Interviewer: The target is PTS mannose transporter subunit IIAB: MAIIATRIDGRLIHGQVANLWTTKLNIGRIMVIDDAVAQNDIEKQGLKLACPPGVKLSILPIEKAANNIKEGKYDSQRLLIVARRPENFLRLVEYGVELPELNVGNMSQTPETRSVTRSINVVDKDIADFDALAAKGVKLFAQMVPGDSPKDFMPLLDKVR

The starting design is an 80-residue minibinder: SYDGYPYSLNKAELREALREAGAEERYLSEMVRVFLKFFADEATGRIYFKTEQDLDDFKEGLKQIVANLHAENRRKEAAQ

Backbone model:
């Protein structure tokens, strides 16, 4: 079983939070799926520095990540997939990867966003992409750290529609 | 200071740490922007550390990161 968890985090790998999740879930590999980051050497090095000790790191374009997963490349590993936006996970699903659930952990605030919670900020495109993920059967929940109780995300999203 | 995290780097201190790690001037601004994005508290713009050893380890890690980036740039330039 390769995919143990999937999480949206606006900072991708936020050291304290990433360490809590990788420890709780006994994660062996974090996979960052982001077409732009996969081409950015400075961002890749930042992520390497941020990755918890003892955890392997893959930084891949979304289609390549999907193909590698479907080919069974990670079947012997415990995988955490992270991305900044729901679009990334929607594309992963469209490439044929099954995602039973998705943790909406953190989404960064900008002048253009509306706040769903203090830590989760969205634009209209995010709302559409979350709707599409839910329509494909992905169960969306919000949980910043393992110690929190998970909350159903879609009712929270209704606050900003 | 941040409660329980008495050591920190601001933007200028991070820039100097990267320069001391060997980062070329032409990359410093982008490196600072990216590393603040990944490590800094958004409210204060500072990167916090619990111990002086954690700060020293971070700075030592910057040396390897800079070396990796320079090696990658050399490979790309040689392929042109």
């Amino acid at each position: 079983m390769a995919i143990i968890a999937t999480r949206i985090d606006g900072r991708l790998i936020h050291g304290q939070v990433a360490n809590l999740w990788t420890t709780k879930l006994n994660i062996g590999r974090i996979m960052v799926i982001d077409d732009a980051v996969a081409q950015n050497d400075i961002e890749k090095q930042g992520l390497k520095l941020a990755c918890p000790p003892g955890v392997k790191l893959s930084i891949l374009p979304i289609e390549k990540a999907a193909n590698n997963i479907k080919e069974g490349k990670y079947d012997s590993q415990r995988l955490l997939i992270v991305a900044r936006r729901p679009e990334n996970f929607l594309r992963l699903v469209e490439y044929g990867v099954e995602l039973p659930e998705l943790n909406v952990g953190n989404m960064s605030q900008t002048p253009e966003t509306r706040s769903v919670t203090r830590s989760i900020n969205v634009v209209d495109k995010d709302i559409a992409d979350f709707d599409a993920l839910a329509a494909k059967g992905v169960k969306l929940f919000a949980q910043m750290v393992p110690g929190d109780s998970p909350k159903d995300f879609m009712p929270l999203l209704d606050k900003v529609r | 200071s941040y409660d329980g995290y008495p050591y920190s780097l601001n933007k200028a201190e991070l820039r100097e740490a990267l320069r001391e790690a060997g980062a070329e001037e032409r990359y410093l601004s982008e490196m600072v922007r990216v590393f603040l994005k990944f490590f800094a508290d958004e409210a204060t713009g500072r990167i916090y550390f619990k111990t002086e050893q954690d700060l020293d380890d971070f700075k030592e890690g910057l040396k390897q990161i800079v070396a990796n980036l320079h090696a990658e740039n050399r490979r790309k330039e040689a392929a042109q």

Where do they meet?

Designer: The binder's second and third helices lie against a target helix running from D41 to A50, while binder residues 37, 38 and 40 reach the target's R11 loop. All structures and binding outcomes here are computed rather than measured.

Interviewer: Is the binder replacement A40Y expected to keep, gain or lose binding?

Designer: Likely to lose binding. Either residue at this loop position hydrogen-bonds to target R11 through its backbone. The ring adds no contact, and the contacts don't explain the loss.

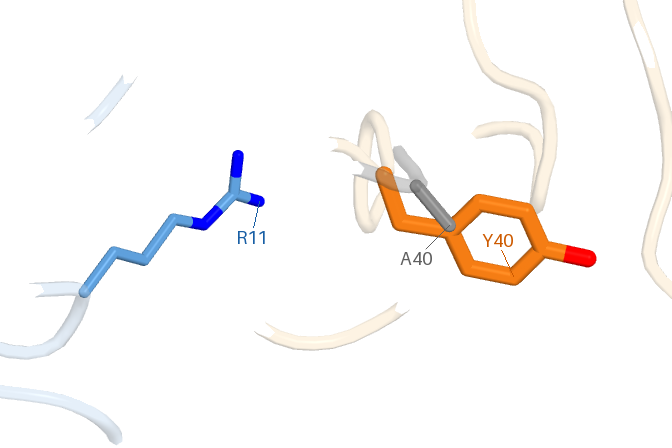
A40Y beside target R11, with the old side chain gray, the new one orange and the target blue. Throughout, dashed lines are the polar contacts of just the one model drawn; the text counts only contacts that most of the models share.

Interviewer: Is binding preserved in K37I/E72I?

Designer: Preserved and improved, in the prediction. In helix 2, K37 gives up a salt bridge with target E43 and a backbone hydrogen bond to R11, but its positive charge near target R84 also goes. In helix 3, E72's negative charge near target D41 disappears. Both isoleucines make only glancing contact, so relief of repulsion may explain the gain, though neither earns separate credit. This candidate becomes the parent for further replacements.

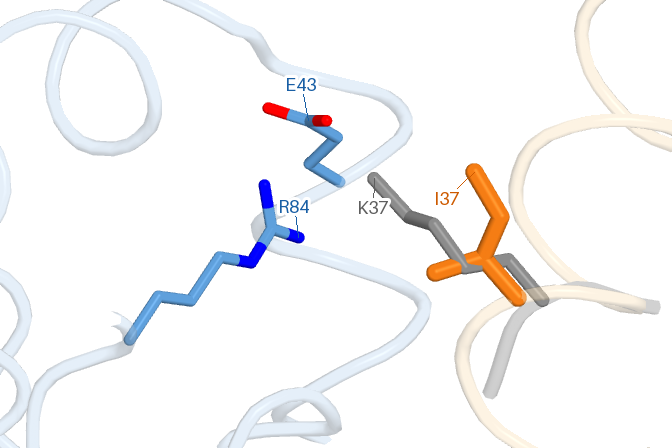
K37I with target E43 and R84.

Interviewer: Would you expect L69F to loosen the hold?

Designer: No, the modelled hold is about unchanged, and the parent stays. This helix 3 leucine rests against target D41, I42 and Q45. Phenylalanine, also hydrophobic, keeps the first two, while binder F38 and N68 lose some packing.

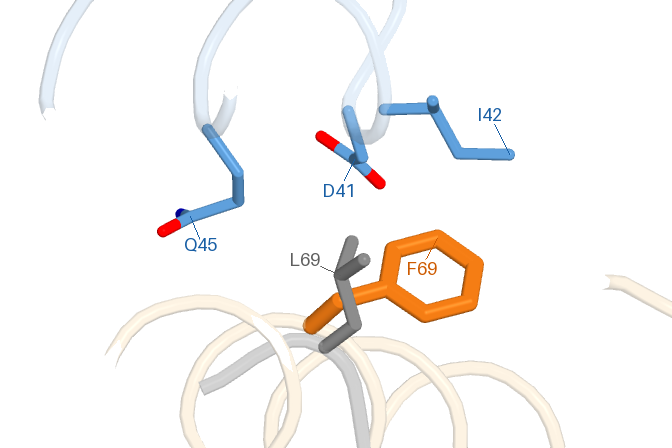
L69F with target D41, I42 and Q45.

Interviewer: True or false: G61Y binds less well than the parent.

Designer: True, as predicted. G61 in helix 3 only grazes target L49. Tyrosine packs against it, and binder E42 gains contact with target R11, so the contacts leave the decline unexplained.

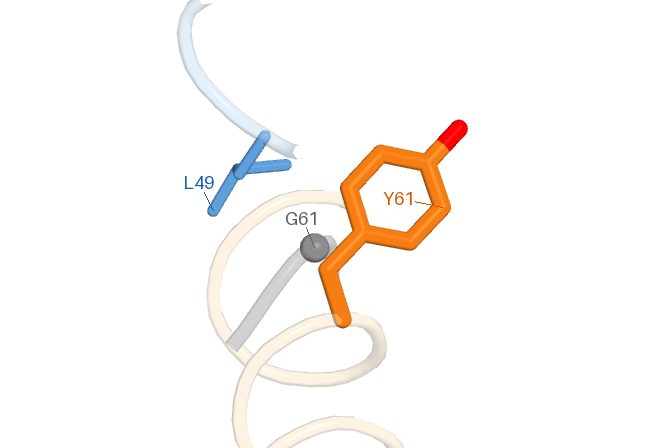
G61Y with target L49.

Interviewer: Should M31F keep, gain or lose binding?

Designer: Likely to lose a great deal. M31 in helix 2 sits against target I42, and with phenylalanine no reliable complex emerges. Perhaps a rigid ring cannot fit where flexible methionine does.

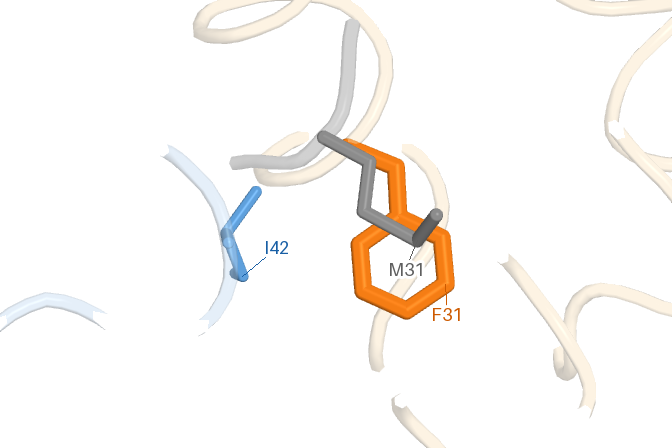
M31F with target I42.

Interviewer: Does A40G preserve binding?

Designer: Yes, predicted binding is essentially preserved. The hydrogen bond to target R11 survives, since it needs only backbone, and binder Y27 gains contact with target I42. The parent keeps alanine.

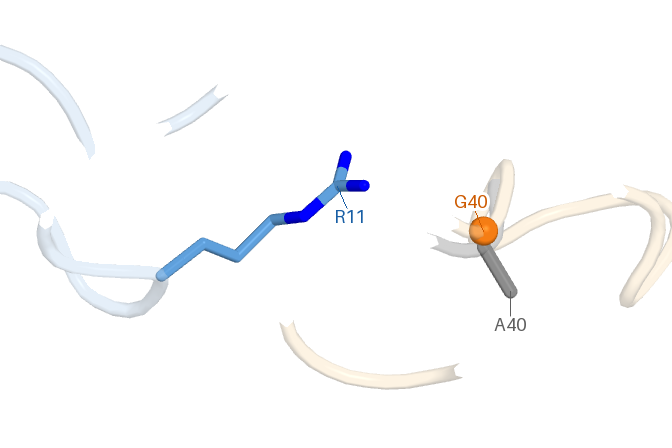
A40G with target R11.

Interviewer: Would F38H loosen the hold?

Designer: Yes, it loosens in the model. F38 in helix 2 covers target L12, E43, G46 and L47, and its backbone hydrogen-bonds to R11. Histidine bonds to R11's backbone but packs against L47 alone, suggesting that a smaller, polar ring suits this largely nonpolar patch poorly.

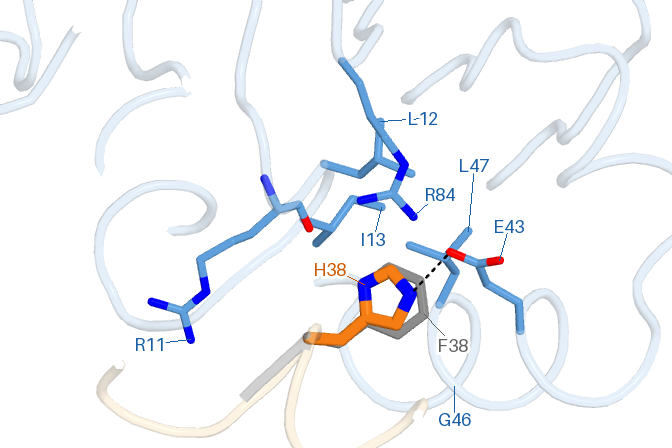
F38H with target residues including R11, L12, G46 and L47.

Interviewer: True or false: L69W falls short of the parent.

Designer: True, predicted binding is far weaker. Leucine's packing against target D41, I42 and Q45 gives way to a complex that can't be placed with confidence. Tryptophan is probably too bulky here.

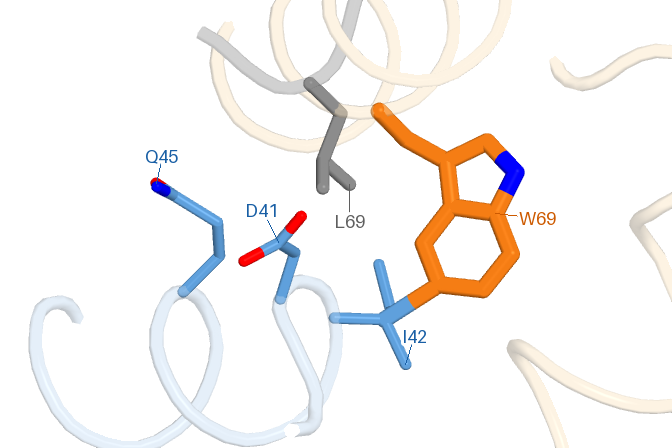
L69W with target D41, I42 and Q45.

Interviewer: Is L69T/K76M likely to keep, gain or lose binding?

Designer: Likely to lose it heavily, with no dependable bound structure. Threonine shortens the side chain facing target D41, I42 and Q45, and methionine cannot form the salt bridge from helix 3's K76 to target D41. Either or both could be responsible.

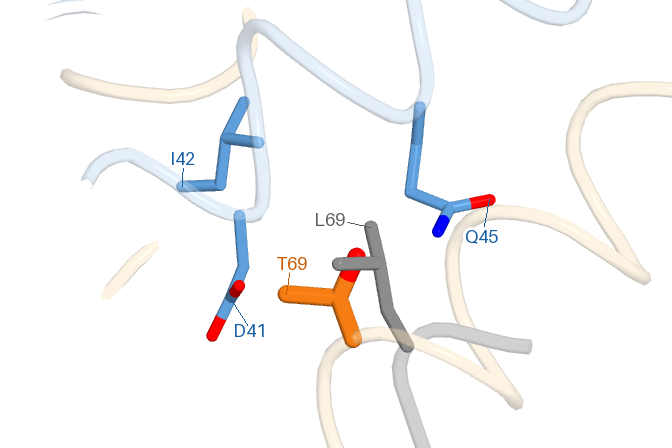
L69T with target D41, I42 and Q45.

Interviewer: Is binding preserved with A40D?

Designer: Essentially, by prediction, so the parent stands. The backbone bond to target R11 persists and the binder's own D41 adds another, while binder F38 loses target L12. A negative charge near the arginine brings no evident advantage.

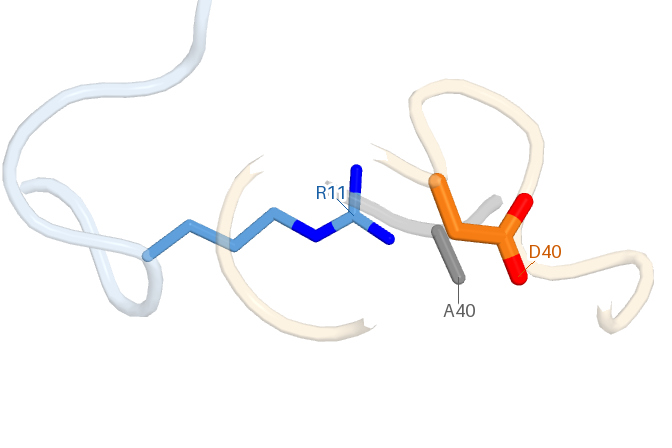
A40D with target R11.

Interviewer: Do you expect F58L to loosen the grip?

Designer: Yes, I expect it loosens. Both residues at this helix 3 position meet target L49, so the contacts alone don't explain it. The larger ring may fill the space better.

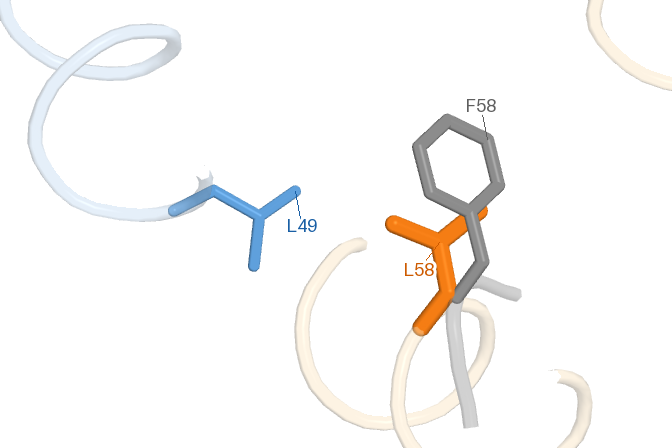
F58L with target L49.

Interviewer: True or false: N68P weakens binding.

Designer: True, and severely in the model. N68 both hydrogen-bonds to and lies against target Q45, whereas proline makes no lasting contact. Lacking a backbone amide hydrogen, proline may also distort helix 3.

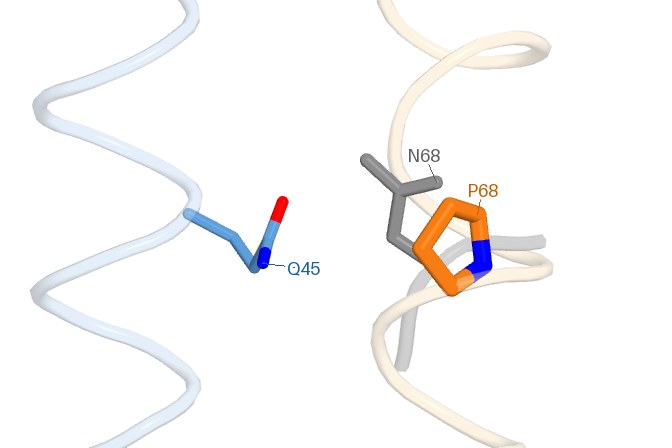
N68P with target Q45.

Interviewer: Does E42D keep, gain or lose binding?

Designer: Likely to keep it, without displacing the parent. The binder's loop residue E42 only brushes target R11 and S108. The shorter aspartate has no consistent contact, but there seems little to lose.

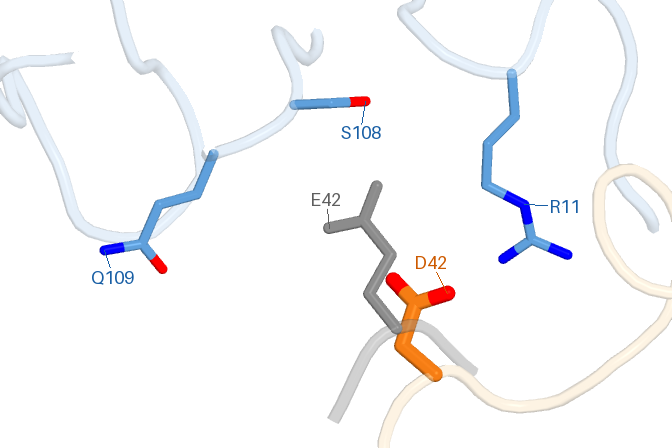
E42D with target R11, S108 and Q109.

Interviewer: Is binding preserved in L69I?

Designer: No, it's predicted to be greatly reduced. Isoleucine keeps target I42 and Q45 but loses D41, while binder E42 gains target R11. Since phenylalanine is tolerated, I suspect shape: isoleucine, like threonine, branches right beside the backbone, which may fit this helical position badly.

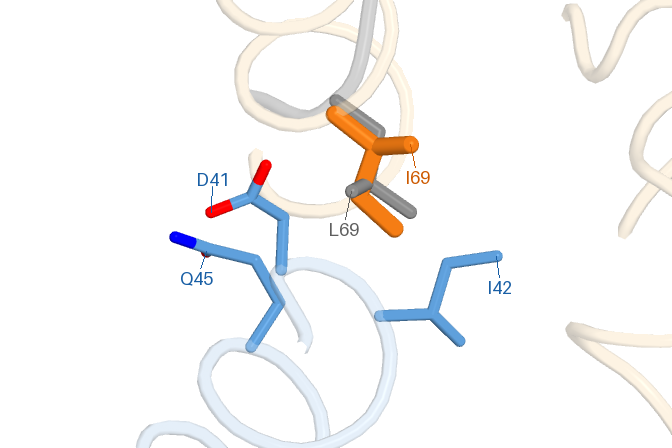
L69I with target D41, I42 and Q45.

Interviewer: Would L36R loosen the hold?

Designer: No, it tightens the predicted hold and joins the parent. L36 in helix 2 has no stable target contact, and arginine merely skims target R11, itself positive. The contacts don't account for the gain.

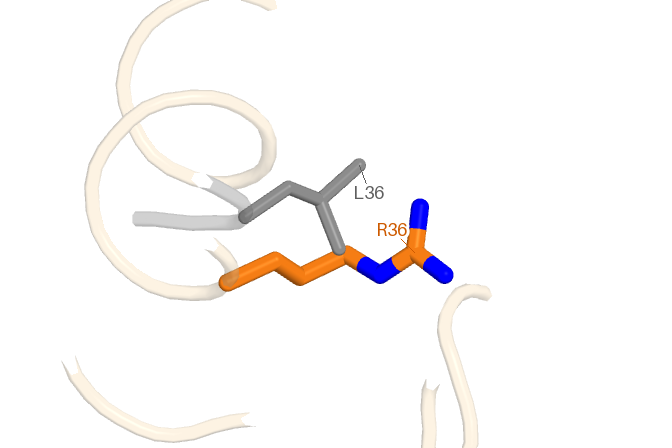
L36R, with no target residue near enough to draw.

Interviewer: True or false: F38L binds less well than this new parent.

Designer: False, it's computed to bind about as well, though phenylalanine stays. In this parent F38 meets target E43, G46 and L47, and leucine retains the last two. Set beside histidine's result, that suggests hydrophobicity matters more than a ring.

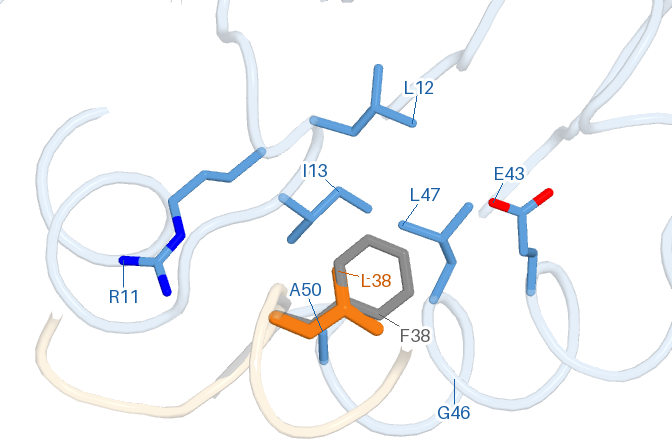
F38L with target residues including E43, G46 and L47.

Interviewer: Should F35L keep, gain or lose binding?

Designer: Likely to gain binding, and it is carried forward. F35 in helix 2 presses against target G46, whereas leucine only lightly touches G46 and L49. A smaller side chain may let the helices settle together more comfortably.

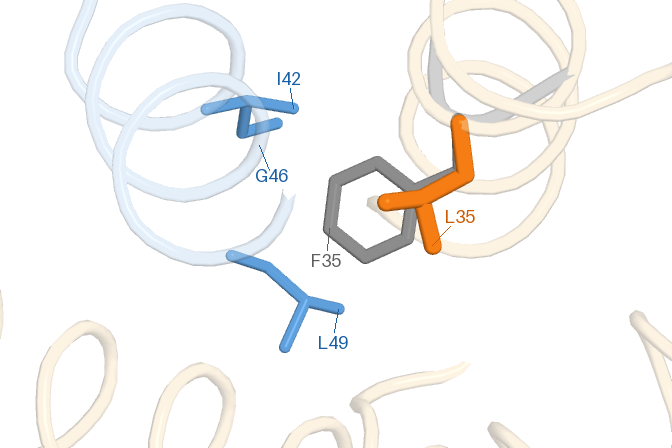
F35L with target I42, G46 and L49.

Interviewer: Does F38Q/N68L preserve binding?

Designer: No, predicted binding drops sharply. F38 now packs against target R11, L12, G46 and L47, with a backbone bond to G15. Glutamine keeps only the L47 packing and bonds to R11's backbone. Leucine at 68 loses the hydrogen bond to target Q45 and scarcely reaches it, and binder Y27 and L69 lose contacts too. The cost can't be assigned to one replacement.

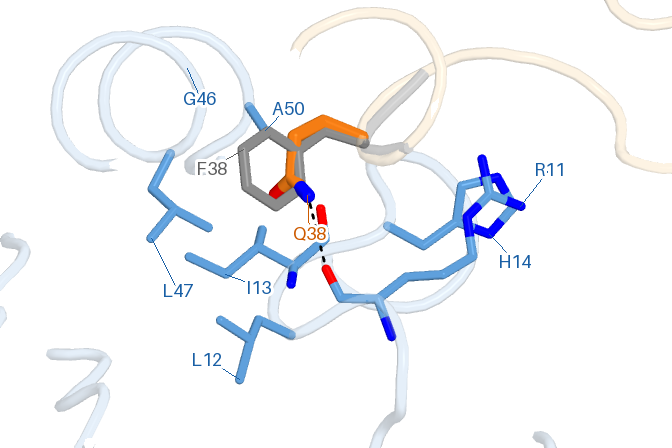
F38Q with target residues including R11, L12, G46 and L47.

Interviewer: Which candidate is best overall?

Designer: F35L/L36R/K37I/E72I, which has a confidently modelled interface and is predicted to bind far better than the start: SYDGYPYSLNKAELREALREAGAEERYLSEMVRVLRIFFADEATGRIYFKTEQDLDDFKEGLKQIVANLHAINRRKEAAQ

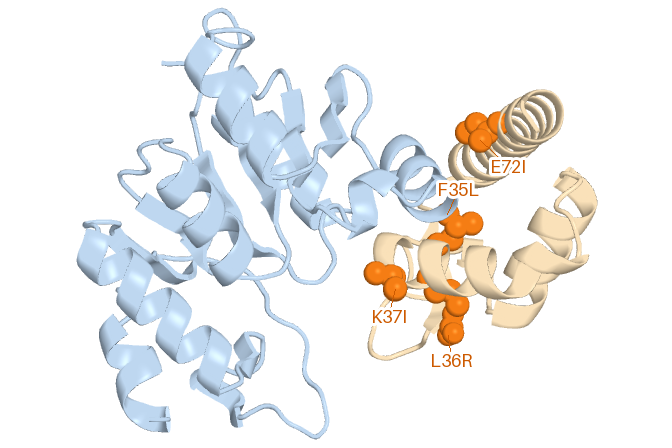
The whole final complex, with the target pale blue, the binder pale orange and side chains that differ from the start as orange spheres.

Interviewer: What does this target want from a binder?

Designer: The predictions favor well-fitted hydrophobic side chains along its helix. Binder Y27, M31 and V34, along with E30, gather around target I42, while binder F39, F58 and I65 cover target L49. They prefer methionine to phenylalanine at 31, leucine to phenylalanine at 35, and phenylalanine to leucine at 58. Either leucine or phenylalanine serves at 38 and 69.

Around that packing, the favored design keeps polar links from binder N68 to target Q45, from K76 to target D41, and from the backbone at 37 and 40 to target R11. It carries isoleucines at 37 and 72 in place of charges lying near like charges, and arginine at 36 for reasons that remain unclear.

The predictions argue against polar residues at 38, tyrosine at 40 or 61, proline at 68, and tryptophan or branching beside the backbone at 69. They appear to reward the fit of a side chain more than added bulk or extra contact.